Fitting a minibinder to a colicin E5 ribonuclease domain

A surface crowded with both kinds of charge is an awkward thing to bind. Burying a charged group costs it its water, so a binder generally has to supply a partner in return. This site, on a colicin E5 ribonuclease domain-containing protein from the Telluria group, combines lysine- and arginine-bearing helices with loops that mix acidic, basic and aromatic residues.

The target sequence: MIIDDKILEQLEARGWTEQEVLDLIDTKPVGRSSDNRTPRKTGDGGGRRDTATVYGSRDGGHIVVNDRTGEVVHISDKNDPYWKSDSRIIWE

The starting binder, a 92-residue helical protein: SFSSAREIRYALRELFKNAHEGGVSLSEDDKERLKEGIIQLYEVSGDDYHDFLQVYLSARDFGFADVVVEIFREYLPPEVLEDVEEAIEEAQ

The predicted pose of the binder on its target:
């Protein structure tokens, strides 16, 4: 599992600890998504065209993890009751 | 914790809600506040389009989707705007 500086900076603000994220990836997935980030967003000069796995809860907090690289692509705002998930997620 | 992105999103949600409950369009003052909020949100969130998607979804709930998209197109960098518009299209 890889947490870049962007995600690391968002953890506290969005109600997550690094340990909660680490623990969550060992749980049963709750959905499917994708990681289609452009090279600009990845920081290593390569884009992503990968499937991704969603962990957590549909109505609570969730994270999106790239299946190939283990990168945490997105964390929801766990403390925002109005947070609406990206409609591109396919919930299991 | 400090959640200035969340606080900005909430302030904008209240702006949409109050106009909707009043049965009125967004005033010019409201539009200026919306613009200021979008600029501040970009300063806190950077390239993370999910914060802007949340603002759009709140605006849509209260009938102000079009004005929010207009302001996004004027003030967001192209790469963030592209991601937000793609997410909006998928939310239809």
């Amino acid at each position: 599992m890889i947490i870049d500086d962007k995600i690391l900076e968002q953890l506290e603000a969005r109600g997550w600890t690094e340990q909660e994220v680490l623990d969550l990836i060992d749980t049963k997935p709750v959905g499917r998504s994708s990681d289609n980030r452009t090279p600009r967003k990845t920081g290593d000069g390569g884009g992503r065209r990968d499937t991704a796995t969603v962990y957590g809860s549909r109505d609570g907090g969730h994270i999106v993890v790239n299946d190939r690289t283990g990168e945490v692509v997105h964390i929801s705002d766990k403390n925002d009751p109005y947070w609406k998930s990206d409609s591109r997620i396919i919930w299991e | 914790s400090f959640s200035s992105a969340r606080e900005i999103r909430y302030a904008l949600r209240e702006l949409f809600k109050n106009a909707h409950e009043g049965g009125v369009s967004l005033s010019e003052d409201d539009k200026e506040r919306l613009k200021e909020g979008i600029i501040q949100l970009y300063e806190v969130s950077g390239d993370d389009y999910h914060d802007f998607l949340q603002v759009y979804l709140s605006a849509r709930d209260f009938g102000f989707a079009d004005v929010v998209v207009e302001i996004f197109r004027e003030y967001l960098p192209p790469e963030v705007l592209e991601d937000v518009e793609e997410a909006i299209e998928e939310a239809q």

All structures and binding effects here are computed estimates that would need checking by experiment. Each round mutates the best binder so far, called the parent, and is compared with it.

Q: Hypothetically, would p.Arg13Phe, p.Asp48Tyr, p.Tyr49Gln and p.Leu53Tyr together make binding worse or better?

A: Far worse, by prediction, with no reliable bound structure to inspect. In the parent, loop residue Asp48 pairs with target Arg14 and hydrogen-bonds to target Gln10, while Tyr49 hydrogen-bonds to target Asp86 and Arg88. Losing that polar network may hurt, but the mutations cannot be judged separately.

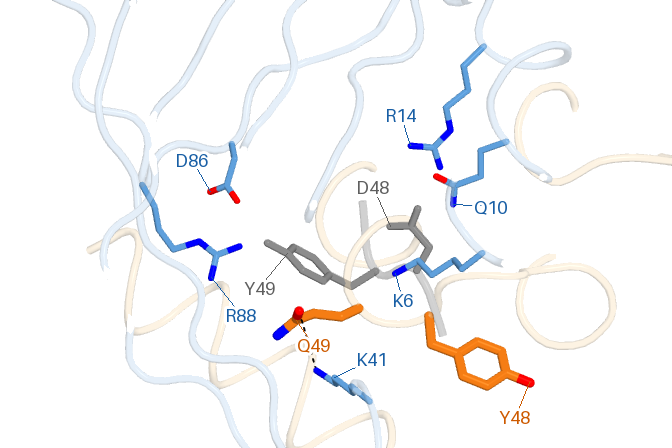
Binder mutations p.Tyr49Gln and p.Asp48Tyr, old side chains gray and new ones orange, with target residues including Gln10, Arg14, Asp86 and Arg88 in blue. In every panel, a dashed line is a polar contact in that particular model; the text follows the consensus of the predictions, so the two can differ.

Q: Does p.Ser58His leave the binder's affinity intact?

A: Yes, predicted affinity is about the same, and the parent stays. On helix 3, serine has no lasting contact, whereas histidine reaches target Tyr82 and Lys84 and hydrogen-bonds to the Tyr82 backbone. Binder Tyr49 and Ala91 lose hydrogen bonds, perhaps cancelling the gain.

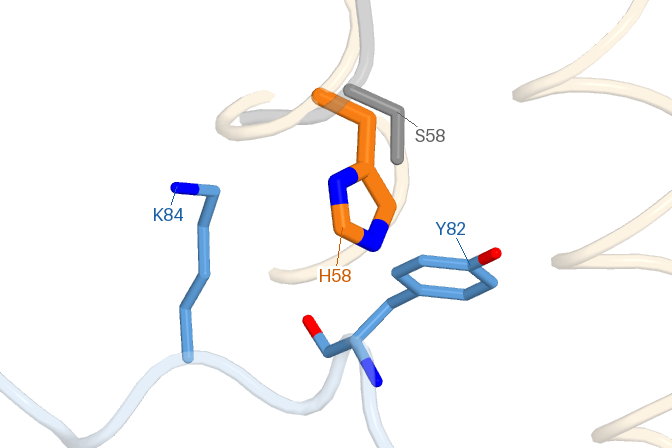
p.Ser58His beside target Tyr82 and Lys84.

Q: Do p.Leu53Asn, p.Gln54Gly, p.Asp83Gln and p.Ala87Gln disrupt association with the target?

A: Yes, predicted association is badly disrupted, and no convincing complex emerges. The parent's Gln54 lies against target Trp83 and Lys84, hydrogen-bonding to the latter's backbone. Glycine cannot do that and tends to destabilize helices. Neutralizing binder Asp83 also removes the charge that pairs with target Lys41.

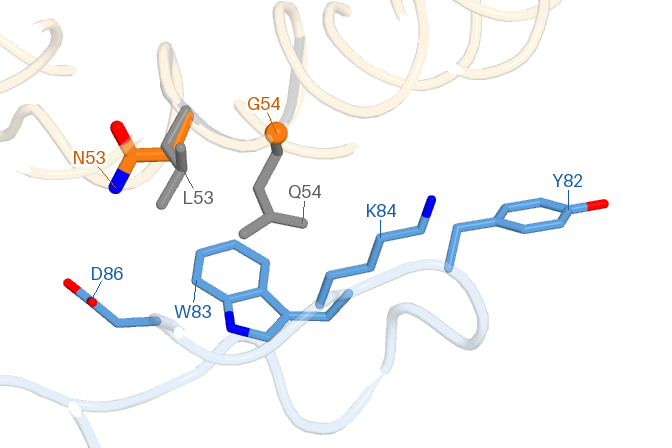
p.Gln54Gly and p.Leu53Asn, overlaid on the parent's pose, near target Trp83, Lys84 and Asp86.

Q: Should I prioritize a binder with p.Tyr10Asn, p.Ser58His, p.Asp61Glu and p.Glu79Gln?

A: Yes, predicted binding rises, and this becomes the parent. On helix 1, Asn10 keeps tyrosine's hydrogen bond to target Asp80 without the bulky ring. His58 rests against target Tyr82 and Lys84, Glu61 preserves the salt bridge to that lysine, and Gln79 adds a backbone hydrogen bond with target Arg40. His58 made little difference alone, so the gain presumably needs one or more of the others.

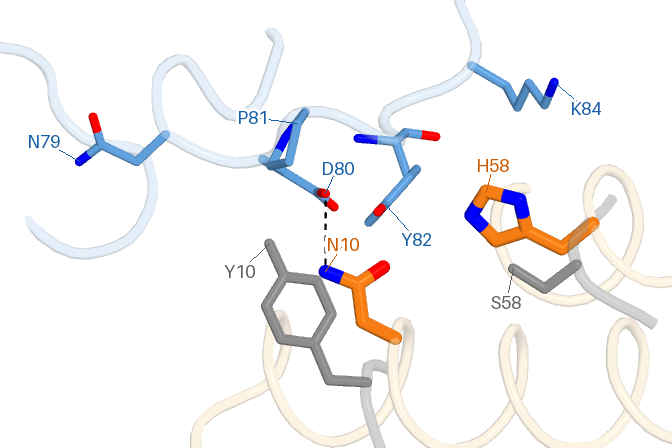
p.Tyr10Asn and p.Ser58His with target Asp80, Tyr82 and Lys84.

Q: Is my colleague right that the p.Arg13Ile variant binds more poorly than the parent?

A: Yes, the prediction sides with your colleague. Both side chains touch target Tyr82 from helix 1, and binder Asn10 and Glu14 even gain contacts with it, although binder Glu90 draws away from target Arg88. Arginine's flat, charged tip may suit an aromatic ring better than a branched hydrocarbon does.

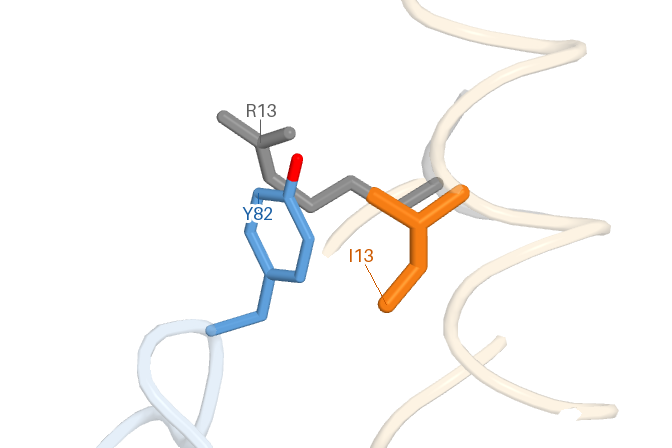
p.Arg13Ile next to target Tyr82.

Q: Hypothetically, would p.Arg6Lys, p.Arg13Lys, p.Asp48Asn and p.Asp51Lys make this a worse binder or a better one?

A: Much worse in the model, which cannot place it with confidence. The parent's Asp48 and Asp51 both pair with target Arg14; now one is neutral and the other positive, a likely source of repulsion. Lysine may also struggle to copy binder Arg6, which spans target Asp77 and the Ala13 backbone.

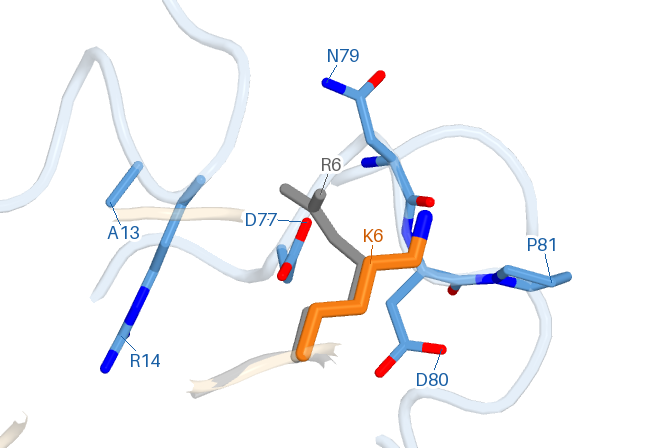
p.Arg6Lys, overlaid on the parent's pose, near target Ala13, Asp77, Asn79 and Asp80.

Q: Does affinity survive p.Arg13Gln intact?

A: No, predicted affinity drops. Glutamine still touches target Tyr82, so the contacts alone do not explain it. With both a greasy and a polar replacement falling short, arginine's charge or reach probably matters.

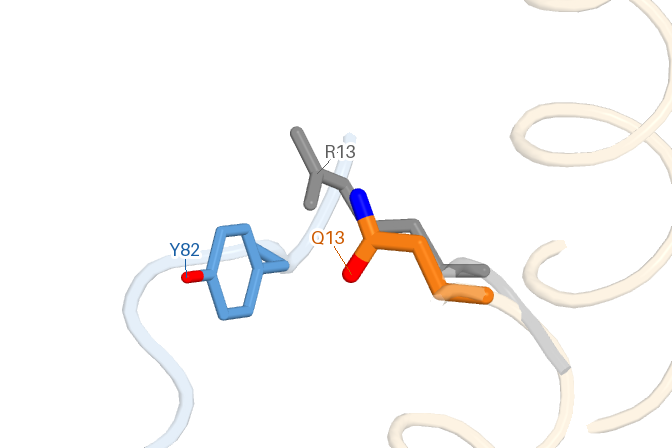
p.Arg13Gln beside target Tyr82.

Q: Do p.Arg6Tyr, p.Asp48Pro, p.Tyr49Trp and p.Asp83Val disrupt association?

A: Yes, severely, according to the prediction. Tyr6 loses arginine's links to target Asp77 and Ala13, Pro48 lets go of target Gln10 and Arg14, and Val83 cannot pair with target Arg40 or Lys41. Trp49, like the tyrosine before it, only grazes Lys41. Other binder acids pick up these basic residues, apparently without making up the loss.

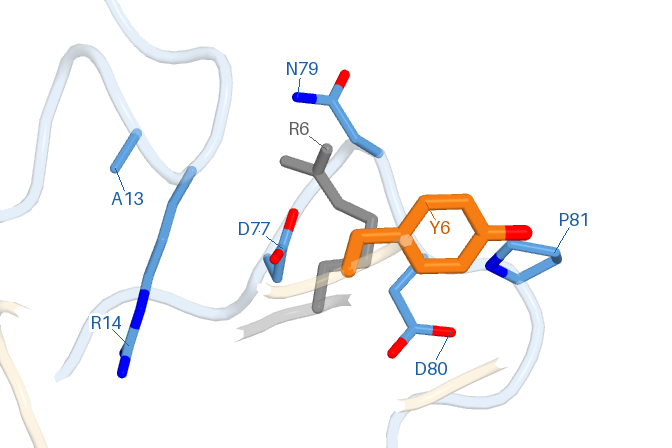
p.Arg6Tyr with target Ala13, Asp77, Asn79 and Asp80.

Q: Should I prioritize p.Arg6Tyr on its own?

A: No, predicted binding falls. The ring leans on target Asp80 and Pro81, but the Asp77 salt bridge and Ala13 backbone hydrogen bond disappear, as does binder Asn10's bond to Asp80. This acidic loop seems to need more than surface contact. The drop is smaller than in the previous round, suggesting that the other mutations there added damage.

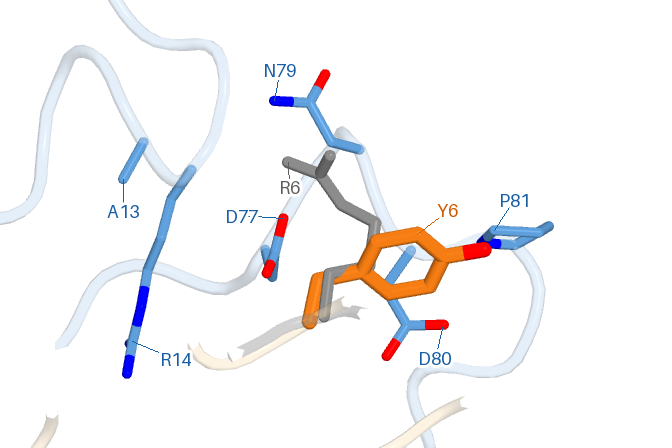
p.Arg6Tyr near target Asp77, Asp80 and Pro81.

Q: My colleague thinks a variant with p.Arg9Met, p.Arg13Met, p.Glu82Ile and p.Asp83Glu binds more poorly. Is that true?

A: Yes, it is predicted to bind far more poorly, with no trustworthy bound arrangement. Methionine approaches arginine's length but lacks the charge that binder Arg9 offers target Asp77 and Asp80. Isoleucine likewise cannot replace binder Glu82's salt bridge to target Arg40. Either loss could contribute, as could giving up Arg13.

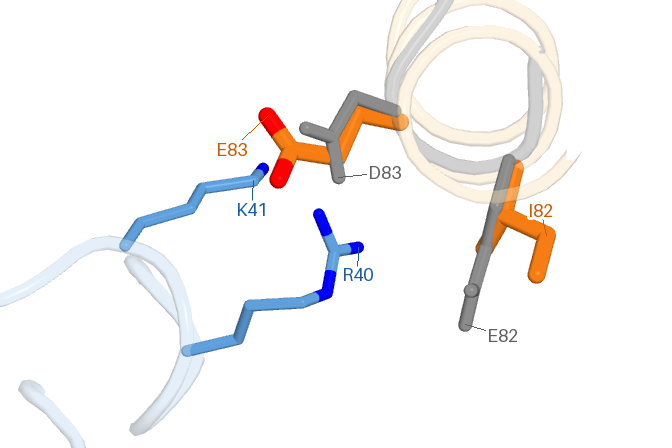
p.Asp83Glu and p.Glu82Ile, overlaid on the parent's pose, by target Arg40 and Lys41.

Q: Hypothetically, would p.His50Tyr make binding worse or better?

A: Neither, as far as the model can tell, so the parent stays. On helix 3, histidine hydrogen-bonds to target His74. Tyrosine trades that bond for one to the target's Asp86 backbone and nestles against His74, Trp83 and Asp86. The exchange looks roughly even.

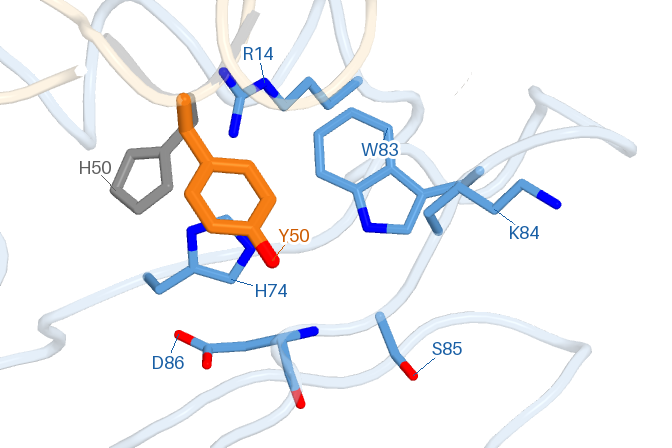
p.His50Tyr among target His74, Trp83 and Asp86.

Q: Does p.Glu90Ala leave affinity intact?

A: Predicted affinity actually increases, making this the new parent. Near the end of helix 5, alanine gives up a salt bridge to target Arg88 but still touches it, and gains a backbone hydrogen bond with target Ser87. Binder His50 and Leu53 also settle against target Trp83 and Asp86, respectively. Perhaps a small, helix-friendly residue seats the binder better, and the salt bridge was worth little.

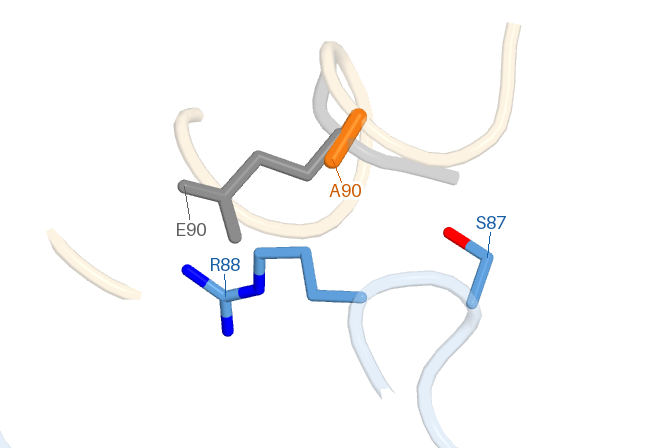
p.Glu90Ala near target Ser87 and Arg88, with the old binder overlaid on the new pose.

Q: Do p.Tyr49Glu, p.Arg60Gln, p.Gln79Glu and p.Ile88Val disrupt association?

A: No, predicted association is promoted, and all four are carried forward. Where Tyr49 hydrogen-bonded to target Asp86 and Arg88, Glu49 forms salt bridges with target Lys41 and Arg88. Position 79 returns to glutamate, still against target Arg40, while positions 60 and 88 make no lasting contact before or after. An acid between basic neighbours is an appealing explanation, but it is not tested alone.

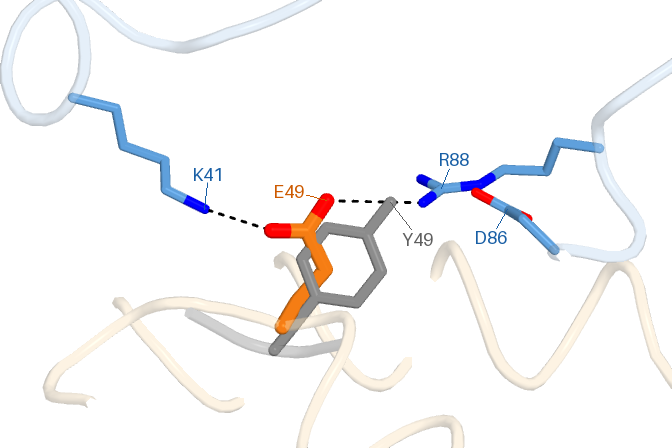
p.Tyr49Glu with target Lys41, Asp86 and Arg88.

Q: Should I prioritize the combination of p.Arg6His, p.Arg9Met, p.Asn10Leu and p.Asp48Ala?

A: No, predicted binding falls steeply. His6 retains only a touch on target Asp80, Leu10 swaps its Asp80 hydrogen bond for contact with target Tyr82, and Met9 and Ala48 disengage. The binder thus sheds salt bridges to both the target's acidic loop and its Arg14, which probably explains much of the fall.

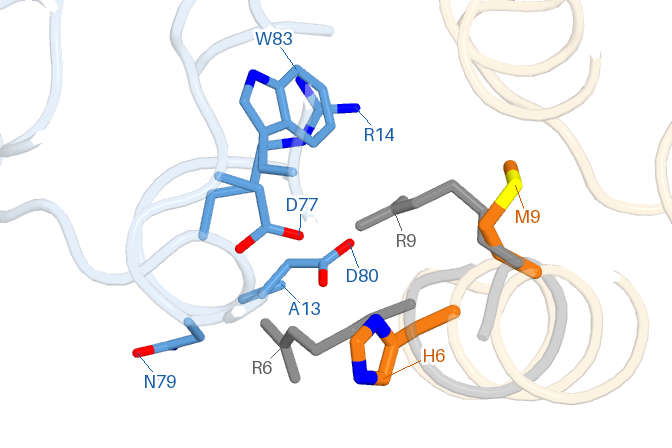
p.Arg6His and p.Arg9Met near target Ala13, Asp77, Asp80 and Trp83.

Q: Is it true, as my colleague thinks, that p.Arg9Lys, p.Asn10Glu, p.Leu57Ile and p.Ala91Asp weaken binding?

A: Yes, and by a wide predicted margin. Lys9 holds target Asp80 but misses arginine's other partners, Asp77 and Trp83. Glu10 puts a negative charge beside Asp80, where repulsion is likely. Ile57 still touches target Lys84, though binder His58 and Glu61 lose it. Asp91's new hydrogen bonds to target Ser87 do not rescue the set.

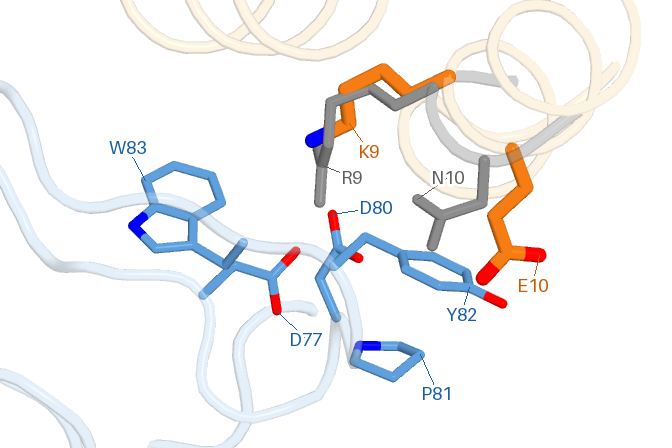
p.Arg9Lys and p.Asn10Glu facing target Asp77, Asp80 and Trp83.

Q: Hypothetically, would p.Arg6Tyr, p.Asp47Trp, p.Glu86Asp and p.Ala87Glu leave binding worse or better?

A: Far worse, the model says. Tyr6 again forfeits target Asp77, and Trp47 abandons aspartate's links to target Arg40 and Lys41. Binder Asp86 is out of contact. Glu87 pairs with target Lys41 and Arg88, but it sits near the target's own Asp86, and binder Glu49 loses Arg88, so the new acid may partly just displace an existing one.

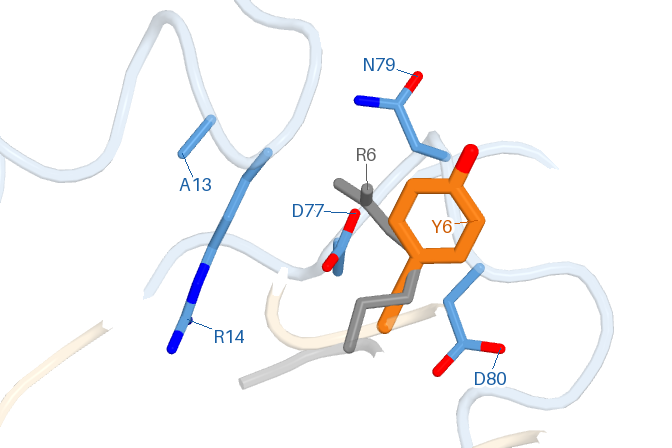
p.Arg6Tyr beside target Ala13, Asp77, Asn79 and Asp80.

Q: Do p.Arg6His, p.Glu49Asp, p.Gln54Leu and p.Glu61Trp leave affinity intact?

A: No, predicted affinity drops. His6 loses the target Asp77 salt bridge, and the shorter Asp49 reaches target Lys41 but not Arg88. Leu54 still covers target Trp83 and Lys84 without glutamine's hydrogen bond, while Trp61 no longer engages Lys84. Each mutation gives up a polar link, so the cost may be shared.

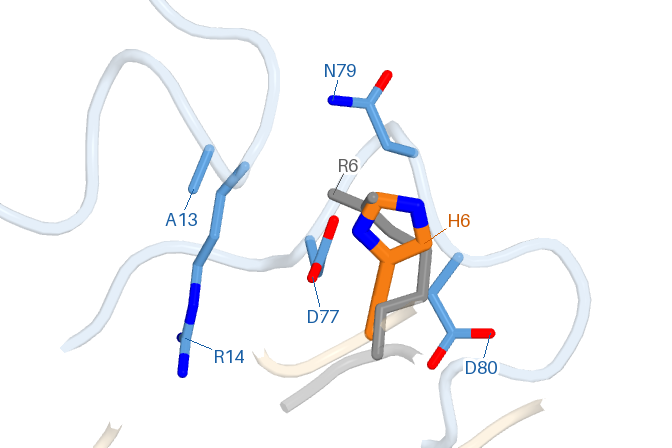
p.Arg6His near target Asp77, Asn79 and Asp80.

Q: Do p.Gln54Ala, p.Glu61Asn, p.Glu79Asp and p.Ala87Arg disrupt association?

A: Yes, predicted association suffers greatly. Ala54 only brushes target Lys84, and Asn61 loses the salt bridge to it. Asp79 pairs with target Arg40 and Arg87 with target Asp86, but that new arginine also crowds target Arg88, which binder Glu49 releases. A loosened hold on Lys84 and the neighbouring like charges are both plausible causes.

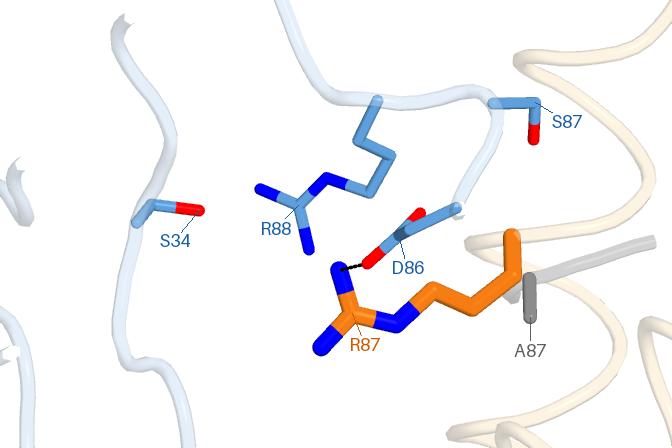
p.Ala87Arg among target Asp86, Ser87 and Arg88.

The best design overall is the parent from round 13, predicted to bind far better than the start and modelled with a confident interface. Its net mutations are p.Tyr10Asn, p.Tyr49Glu, p.Ser58His, p.Arg60Gln, p.Asp61Glu, p.Ile88Val and p.Glu90Ala.

The final sequence: SFSSAREIRNALRELFKNAHEGGVSLSEDDKERLKEGIIQLYEVSGDDEHDFLQVYLHAQEFGFADVVVEIFREYLPPEVLEDVEEAVEAAQ

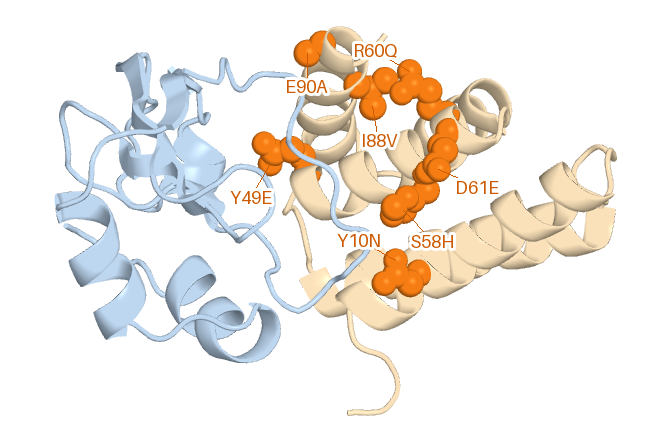
The whole final complex, target pale blue and binder pale orange, with side chains that differ from the start as orange spheres.

The predictions favor a binder that answers this target's charges patch by patch. On helix 1, they favor Arg6 and Arg9 facing the target's Asp77 and Asp80, a neutral hydrogen-bonding residue at 10, and Arg13 against target Tyr82. The basic patches call for binder acids: Asp48 and Asp51 for target Arg14, Asp47 and Asp83 for target Arg40 and Lys41, and Glu49 reaching between target Lys41 and Arg88. Along helix 3, His50 or a tyrosine suits target His74, while Gln54, Leu57, His58 and Glu61 surround target Lys84. At binder position 90, alanine is favored over glutamate.

The evidence is firmest at binder positions 6, 13, 50, 58 and 90, which are mutated singly; the rest is inferred from combinations. The predictions argue against replacing the helix 1 arginines, stripping the acids that face target Arg14, loosening the hold on target Lys84, or adding a charge that meets a like charge across the interface.